Scientist: The target is the transcription elongation factor GreAB from Bacteroidota.

Target sequence: MKPVISNSDYTTLKSLIVNCPQHLKTKEIGQLMDELNKAEVVTDKKLGNDVIKINSLFEAEDMSSKKKWKLMLTLPGEANLKEQKISVFSPLGVALIGFKKGMTIQWALPGGMKKIRIVDVVNE

Starting binder sequence: MSEEEERRAEIEERARQARERYPKVDDDEFFFLILMVIGELIYMSDEKVERKIEEFFEAIAEQ

Here is the predicted structure of the unmutated complex.
Amino acid sequence: MKPVISNSDYTTLKSLIVNCPQHLKTKEIGQLMDELNKAEVVTDKKLGNDVIKINSLFEAEDMSSKKKWKLMLTLPGEANLKEQKISVFSPLGVALIGFKKGMTIQWALPGGMKKIRIVDVVNE
Amino acid sequence: MSEEEERRAEIEERARQARERYPKVDDDEFFFLILMVIGELIYMSDEKVERKIEEFFEAIAEQ
């Protein structure tokens, strides 16, 4: 399954990654670059309102606990967990950008497989 | 093991140890928080990491 990303977000993310110093490039940033290379890039008008993009407000559900988290996906310099804002460069942010309501994303973690479902997306 | 992987493992261990002071934070909440924050913590000093981890657990425990 490939992400669907607006051309404005694609340009922004590529610029952020290119300008990231080499010693600060994490595996999440490498993963994001890989995702952008295979992404379906669409115009801003063609991006559905149910797709997570930079500045989306979304609700994610941990499928094992059923706990829900309302979060905003932001640029790295704007992240602030007290305001429920997570960086697009975080493991969760990289996994979610370009995916839409109803999709499930998973990770292999030391404690087992973590599965997160996108239960709602709000875009302006 | 890369320098990033070592730093990530260090931060995860610090978070696990700090969590002992927050027994209401369950395993799912702990892993979810790591997914949200680890990417920014690996670039911070040890003092900032400790403070950020405490802030996260305090916010969760107060819910």

All structures, and all effects of a change on binding, are computed rather than measured.

What does Glu40→Pro do in a loop of the binder?

Colleague: It is predicted to be damaging. Neither this candidate nor the starting design can be placed reliably on the target, so there are no contacts to explain why. The starting design remains the incumbent.

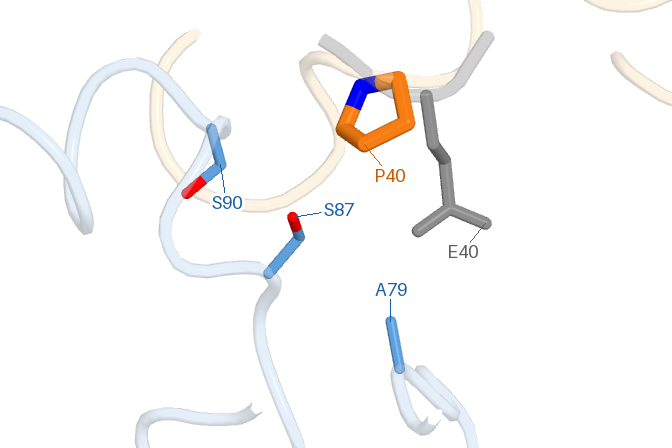
Glu40→Pro, with the old side chain in gray, the new one in orange, and target residues Ala79, Ser87 and Ser90 in blue. In every panel, a dashed line is a polar contact in that particular model; the text follows the consensus of the predictions, so the two can differ.

Scientist: What about Leu35→Ile in helix 2?

Colleague: Predicted affinity is about the same. Moving the branch point of this hydrophobic side chain leaves the binding mode unresolved, and Leu35 stays.

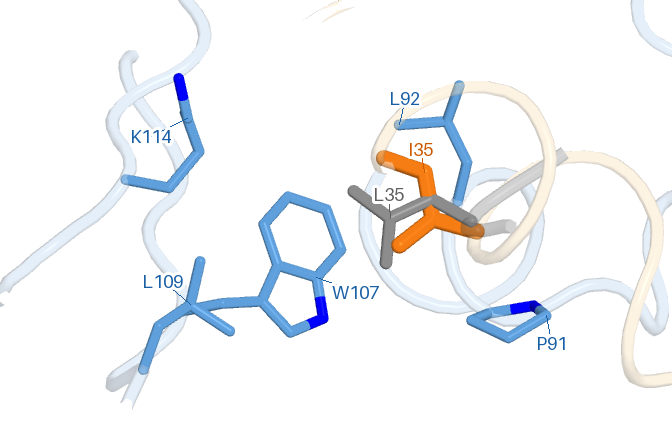
Leu35→Ile beside target Pro91, Leu92 and Trp107.

Scientist: And Phe32→Trp in helix 2, with Ile60→Thr in helix 3?

Colleague: The pair is predicted to be tolerated, without gain. A larger ring and a more polar side chain still give no dependable placement, so neither is kept.

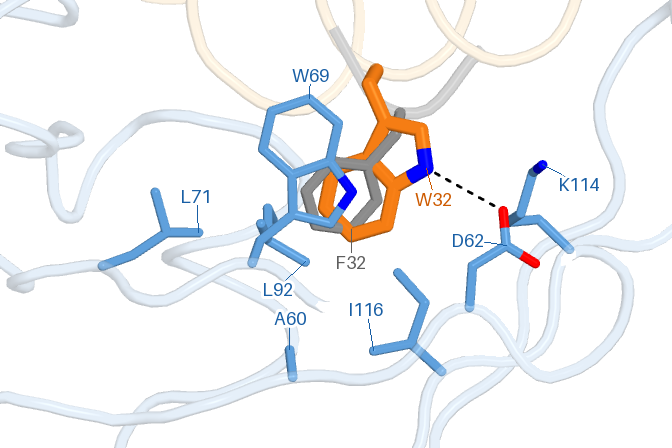
Phe32→Trp among target Asp62, Trp69 and Ile116.

Scientist: Suppose the change is Phe32→Met alone.

Colleague: That is predicted to be advantageous, and it becomes the incumbent. The binder now has a well-defined position, with Met32 against target Trp69 and Ile116. A slender, flexible chain probably fits this hydrophobic site where the rigid rings of phenylalanine and tryptophan do not.

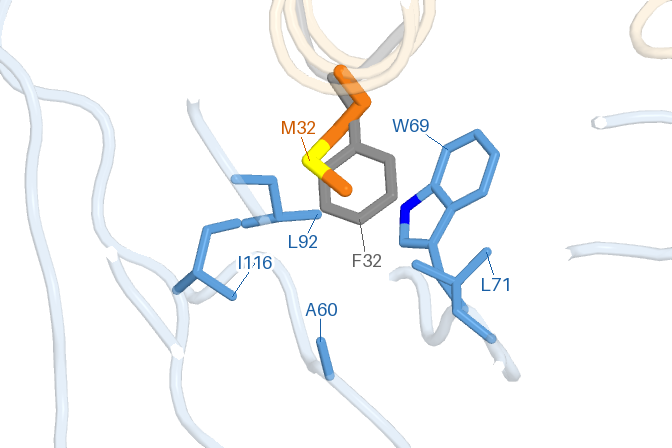
Phe32→Met among target Trp69, Leu92 and Ile116.

Scientist: How does Glu4→Leu in helix 1 fare with the loop change Ile38→Phe?

Colleague: Expected binding hardly moves, so the incumbent stands. Glu4 rests on target Thr26 and hydrogen-bonds to the Lys27 backbone, but lies near the target's negative Glu28. Leucine exchanges both the bond and the repulsion for packing on target Leu24, perhaps an even trade. Phe38 meets target Pro91, as isoleucine does.

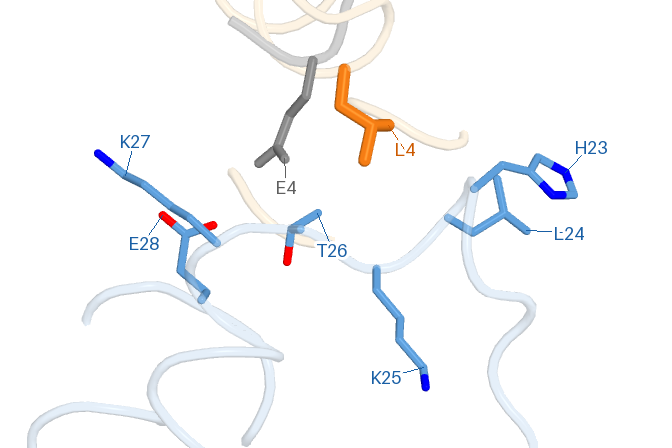
Glu4→Leu beside target Leu24, Thr26, Lys27 and Glu28.

Scientist: What follows from Leu35→Gln and Met36→Gln in helix 2, plus Ile38→Thr?

Colleague: Predicted affinity decreases sharply, and the candidate is dropped. In the incumbent, Leu35 lies against target Trp107, Met36 against target Trp69, Leu71, Leu81 and Ile86, and Ile38 against target Pro91. With all three polar, the defined binding mode disappears, probably because this greasy surface cannot replace the hydrogen bonds that polar groups make with water.

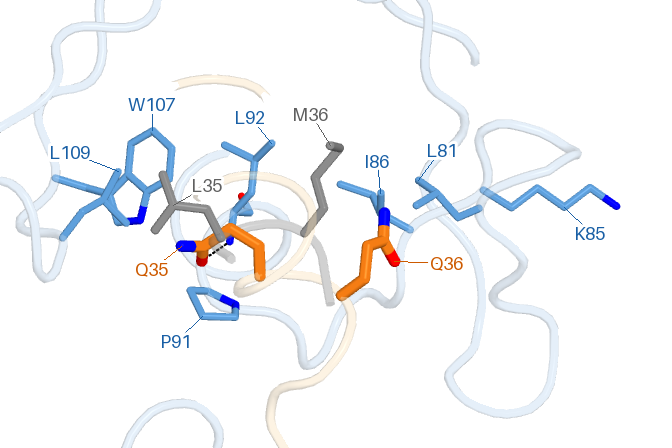
Leu35→Gln and Met36→Gln with target Leu81, Ile86, Leu92 and Trp107.

Scientist: And Gln17→Glu in helix 1, with Met32→Phe?

Colleague: This is expected to be a weaker binder, and it is not kept. Gln17 has no lasting contact with the target, whereas Met32 sits on target Trp69 and Ile116. Placement becomes uncertain again, which points to Phe32, since the starting design behaves likewise without Glu17.

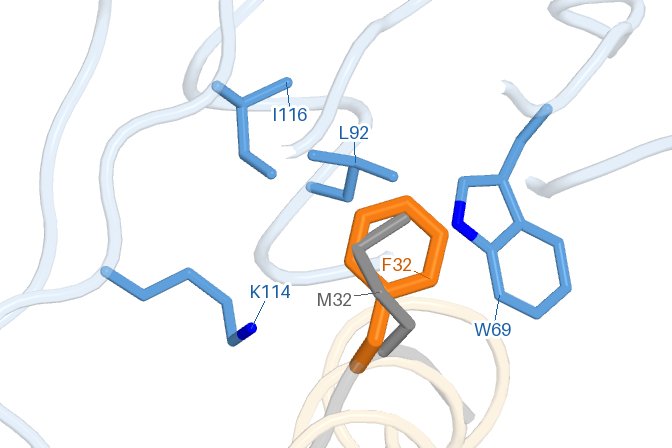
Met32→Phe among target Trp69, Leu92 and Ile116.

Scientist: What does the loop change Tyr43→His do?

Colleague: Predicted affinity increases, and His43 is carried forward. It keeps tyrosine's packing on target Leu24 and the hydrogen bond to that residue's backbone, but no longer reaches Thr26. Elsewhere, binder Glu55 meets target Lys82. The smaller ring may let the binder settle more comfortably while preserving the bond.

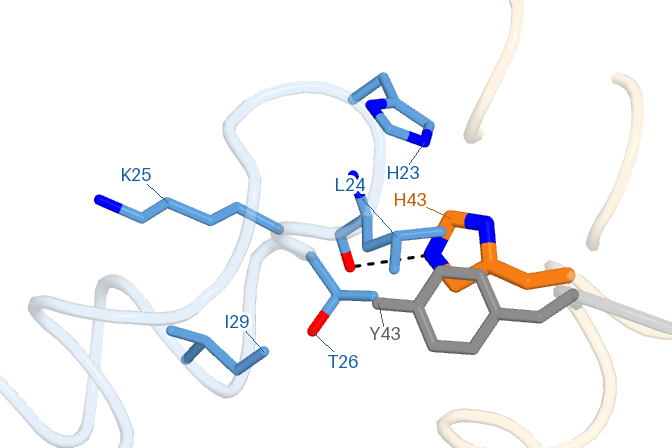
Tyr43→His beside target Leu24, Lys25 and Thr26.

Scientist: How about Glu40→Leu?

Colleague: It is predicted to be tolerated but no better, so Glu40 stays. Glutamate touches target Ser87, and leucine extends that contact to Phe89 and Ser90. However, binder Ile38 comes away from target Pro91, which may cancel the benefit.

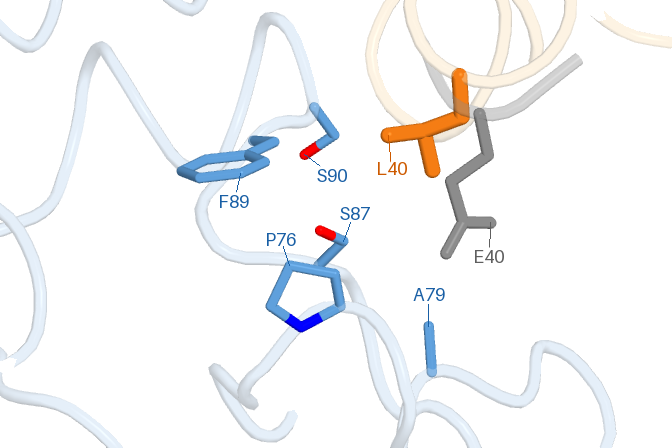
Glu40→Leu beside target Ser87, Phe89 and Ser90.

Scientist: What happens with Leu33→Met in helix 2 and Ile38→Met?

Colleague: The candidate is expected to be a stronger binder and becomes the incumbent. Position 33 has no persistent target contact either way. Met38 stays on target Pro91, and binder Ile42 gains contact with target Thr26. An unbranched chain might ease the loop's fit, but neither change can be credited alone.

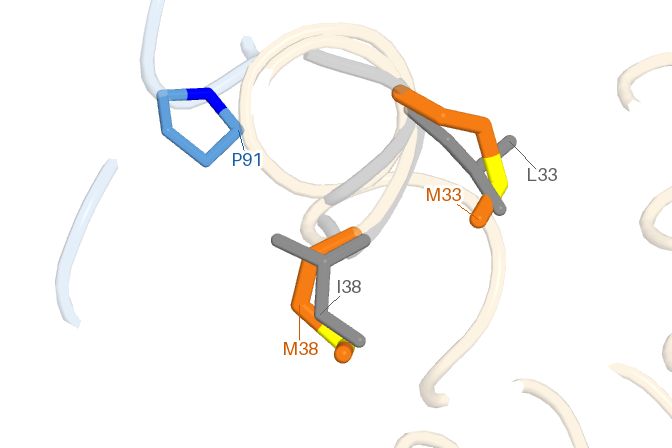
Leu33→Met and Ile38→Met with target Pro91.

Scientist: Take Glu4→Phe together with Phe56→Ala and Ala59→Gln in helix 3.

Colleague: That combination is predicted to be damaging and is set aside. Phe4 lies along target Leu24, Lys25 and Thr26 but cannot form glutamate's hydrogen bond. Ala56 only grazes target Leu81, which the phenyl ring covers in the incumbent. These losses seem to outweigh Gln59's new contact with target Lys82.

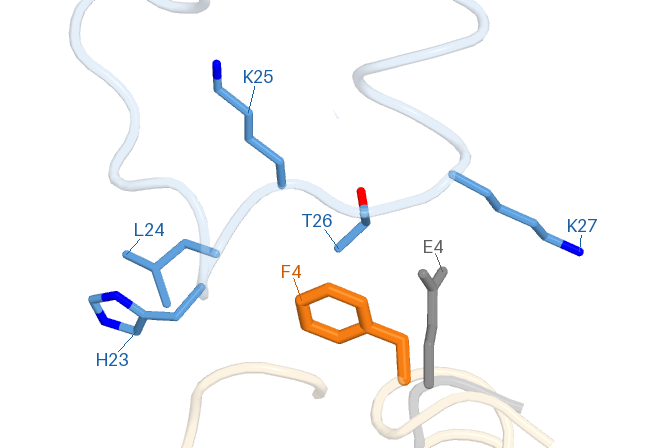
Glu4→Phe beside target Leu24, Lys25, Thr26 and Lys27.

Scientist: And one change in each helix, Ala15→Met, Glu29→Asp and Ile60→Val?

Colleague: Together they are predicted to be advantageous, and all are kept. The shorter Asp29 preserves the salt bridge to target Lys67, and both it and Val60 stay against target Trp69. Met15, like alanine, makes no regular contact. Binder Ala59 reaches target Lys82 while Glu40 leaves target Ser87. These small shifts do not clearly explain the gain.

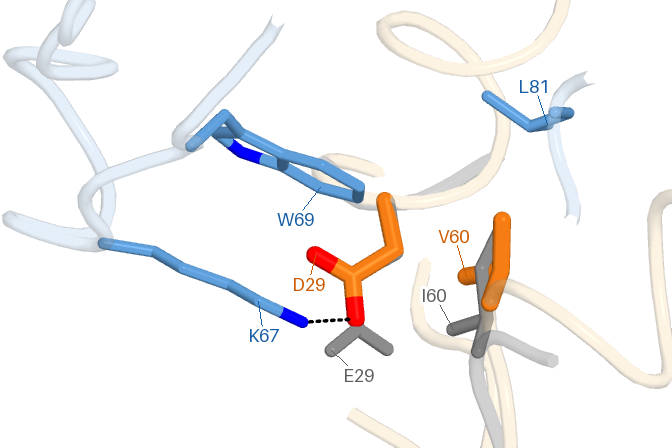
Glu29→Asp and Ile60→Val with target Lys67, Trp69 and Leu81.

Scientist: What about Asp26→Ser in a loop, with Met36→Ile?

Colleague: Predicted affinity decreases, so the incumbent holds. Neither residue at 26 engages the target consistently. Ile36 retains target Trp69, Leu81 and Ile86 but loses Leu71, suggesting that methionine's reach matters as well as its hydrophobicity.

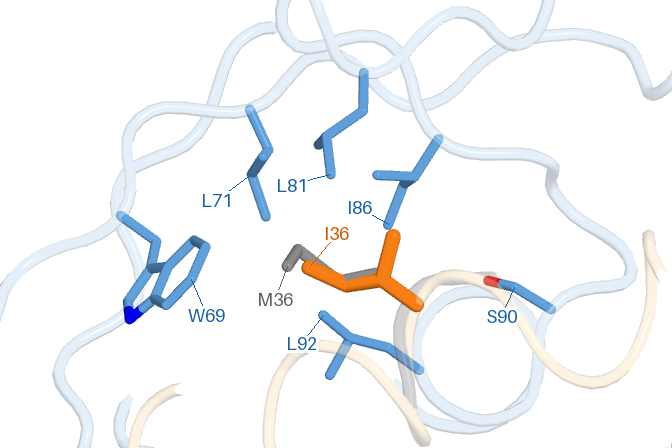
Met36→Ile among target Trp69, Leu71, Leu81 and Ile86.

Scientist: How do Asp28→Thr and Leu35→Trp fare in helix 2?

Colleague: They are expected to give a much weaker binder and are discarded. Thr28 touches target Lys67 but gives up aspartate's hydrogen bond to target Ser64 and salt bridge to Lys114. Trp35 keeps the backbone hydrogen bond with target Leu92 and adds packing there and on Pro91. Yet binder Met38 loses Pro91 and Val60 loses target Trp69, so the bulky ring may be displacing other contacts.

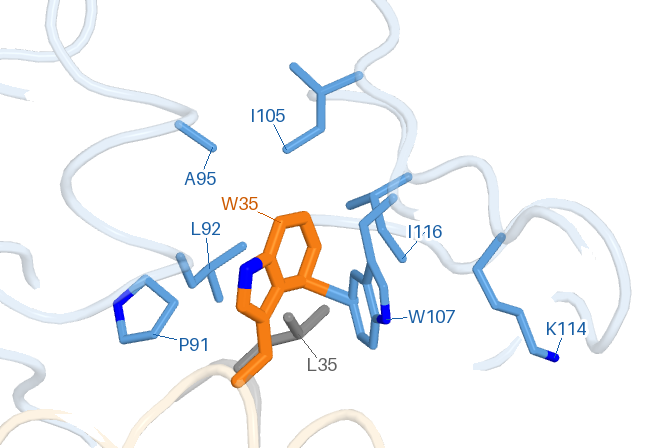
Leu35→Trp among target Pro91, Leu92 and Trp107.

Scientist: And Glu4→Leu with Arg8→Leu, both in helix 1?

Colleague: The pair is predicted to be severely damaging, and neither is kept. Arg8 forms a salt bridge with target Glu28, whereas Leu8 finds no stable partner. The hydrogen bonds from binder positions 4 and 43 to the target backbone also vanish. Since Leu4 is tolerated in an earlier candidate, losing arginine is the likelier cause.

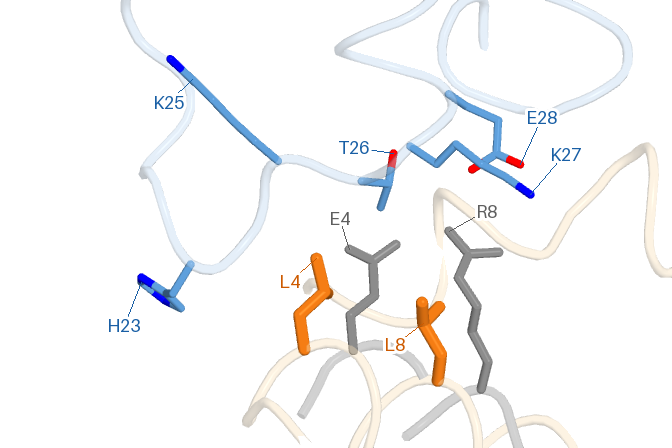
Glu4→Leu and Arg8→Leu beside target Thr26, Lys27 and Glu28.

Scientist: What does Asp28→Ser do?

Colleague: Predicted affinity is essentially unchanged, so Asp28 remains. Aspartate pairs with target Lys114 but sits near the target's negative Asp62. Serine hydrogen-bonds to both, so relief from repulsion plausibly offsets the lost salt bridge.

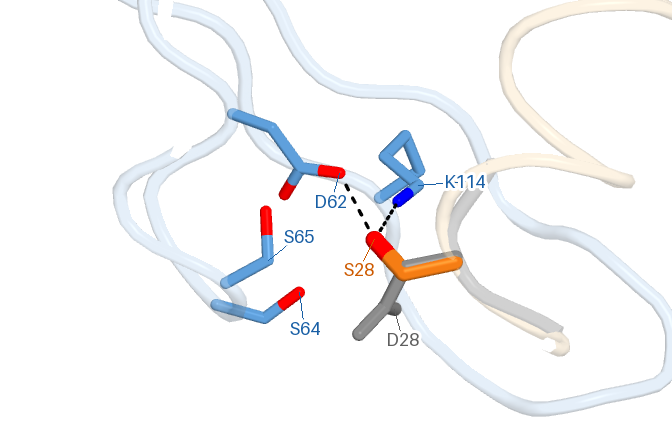
Asp28→Ser among target Asp62, Ser64, Ser65 and Lys114.

Scientist: What of Val37→Ala at the end of helix 2, with Glu40→Pro?

Colleague: Predicted affinity increases, giving a new incumbent. Ala37 rests on target Leu81, which valine only brushes, although binder Met36 loses that contact. Pro40 lies against target Phe89 and Ser90, where glutamate merely skims Ala79. The same proline is predicted to be damaging in the starting design, so its value may depend on Ala37 or on an already established interface.

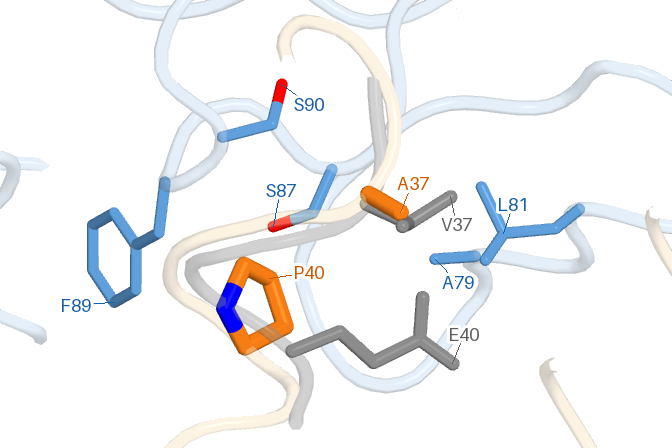
Val37→Ala and Glu40→Pro with target Leu81, Phe89 and Ser90.

Scientist: How about Glu4→Arg with Asp28→Glu?

Colleague: A far weaker binder is expected, and the incumbent stays. Arg4 bonds to the backbone of target Gln22 and Lys25 instead of Lys27. The longer Glu28 keeps the salt bridge to target Lys114 and the repulsion from Asp62, but loses the Ser64 bond. Binder Pro40 also leaves target Phe89, and Ile42 leaves target Thr26, so the new bonds may come at the expense of overall fit.

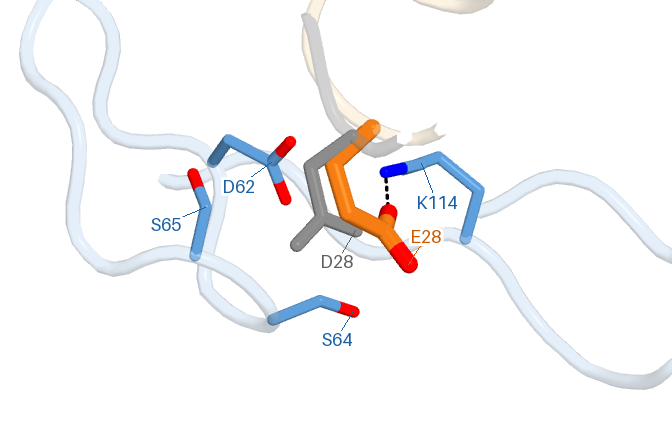
Asp28→Glu among target Asp62, Ser64, Ser65 and Lys114.

Scientist: And Arg8→Leu by itself?

Colleague: Predicted affinity decreases steeply, so Arg8 is retained. Leucine loses the salt bridge to target Glu28 and the packing on Lys27, while binder Ala37 and Pro40 slip off target Leu81 and Phe89. Arginine appears to anchor helix 1 despite the positive charge of target Lys27 nearby.

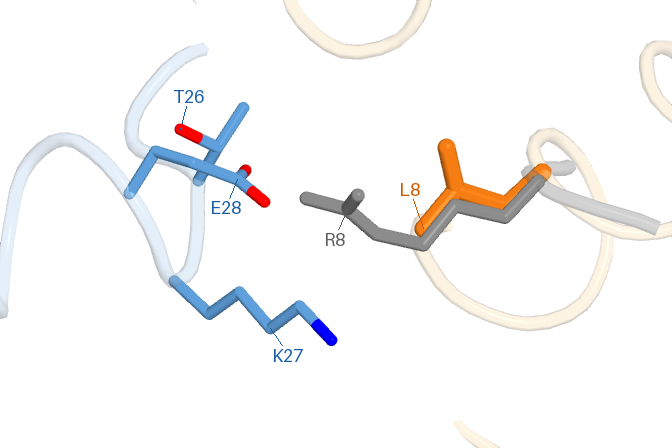
Arg8→Leu beside target Thr26, Lys27 and Glu28.

Scientist: Which design is best overall?

Colleague: The present incumbent, which has a confidently modelled interface and is predicted to bind far better than the start. It carries Ala15→Met, Glu29→Asp, Phe32→Met, Leu33→Met, Val37→Ala, Ile38→Met, Glu40→Pro, Tyr43→His and Ile60→Val.

Final sequence: MSEEEERRAEIEERMRQARERYPKVDDDDFFMMILMAMGPLIHMSDEKVERKIEEFFEAVAEQ

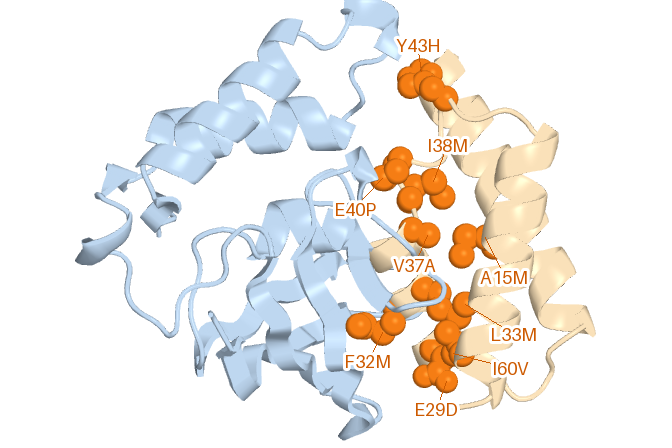
The final complex, with the target in pale blue, the binder in pale orange, and side chains that differ from the start as orange spheres.

Scientist: So what does this target want from a binder?

Colleague: The predictions favor a hydrophobic center on helix 2, with flexible Met32 on target Trp69 and Ile116, long Met36 reaching target Leu71, and medium-sized Leu35 on target Trp107. Around it, they favor His43 bonding to the backbone of target Leu24. Ala37, Met38, Pro40 and Phe56 add nonpolar packing on target Leu81, Phe89 and Pro91, though their support comes from combined changes.

At the edges, they favor Arg8 opposite target Glu28, an acid at 29 opposite target Lys67, and a short hydrogen-bonding aspartate or serine at binder position 28. They argue against aromatic rings at 32 and against removing the Arg8 salt bridge. Less certainly, since these changes are never isolated, they also disfavor polar residues in the hydrophobic center, tryptophan at 35 and isoleucine at 36.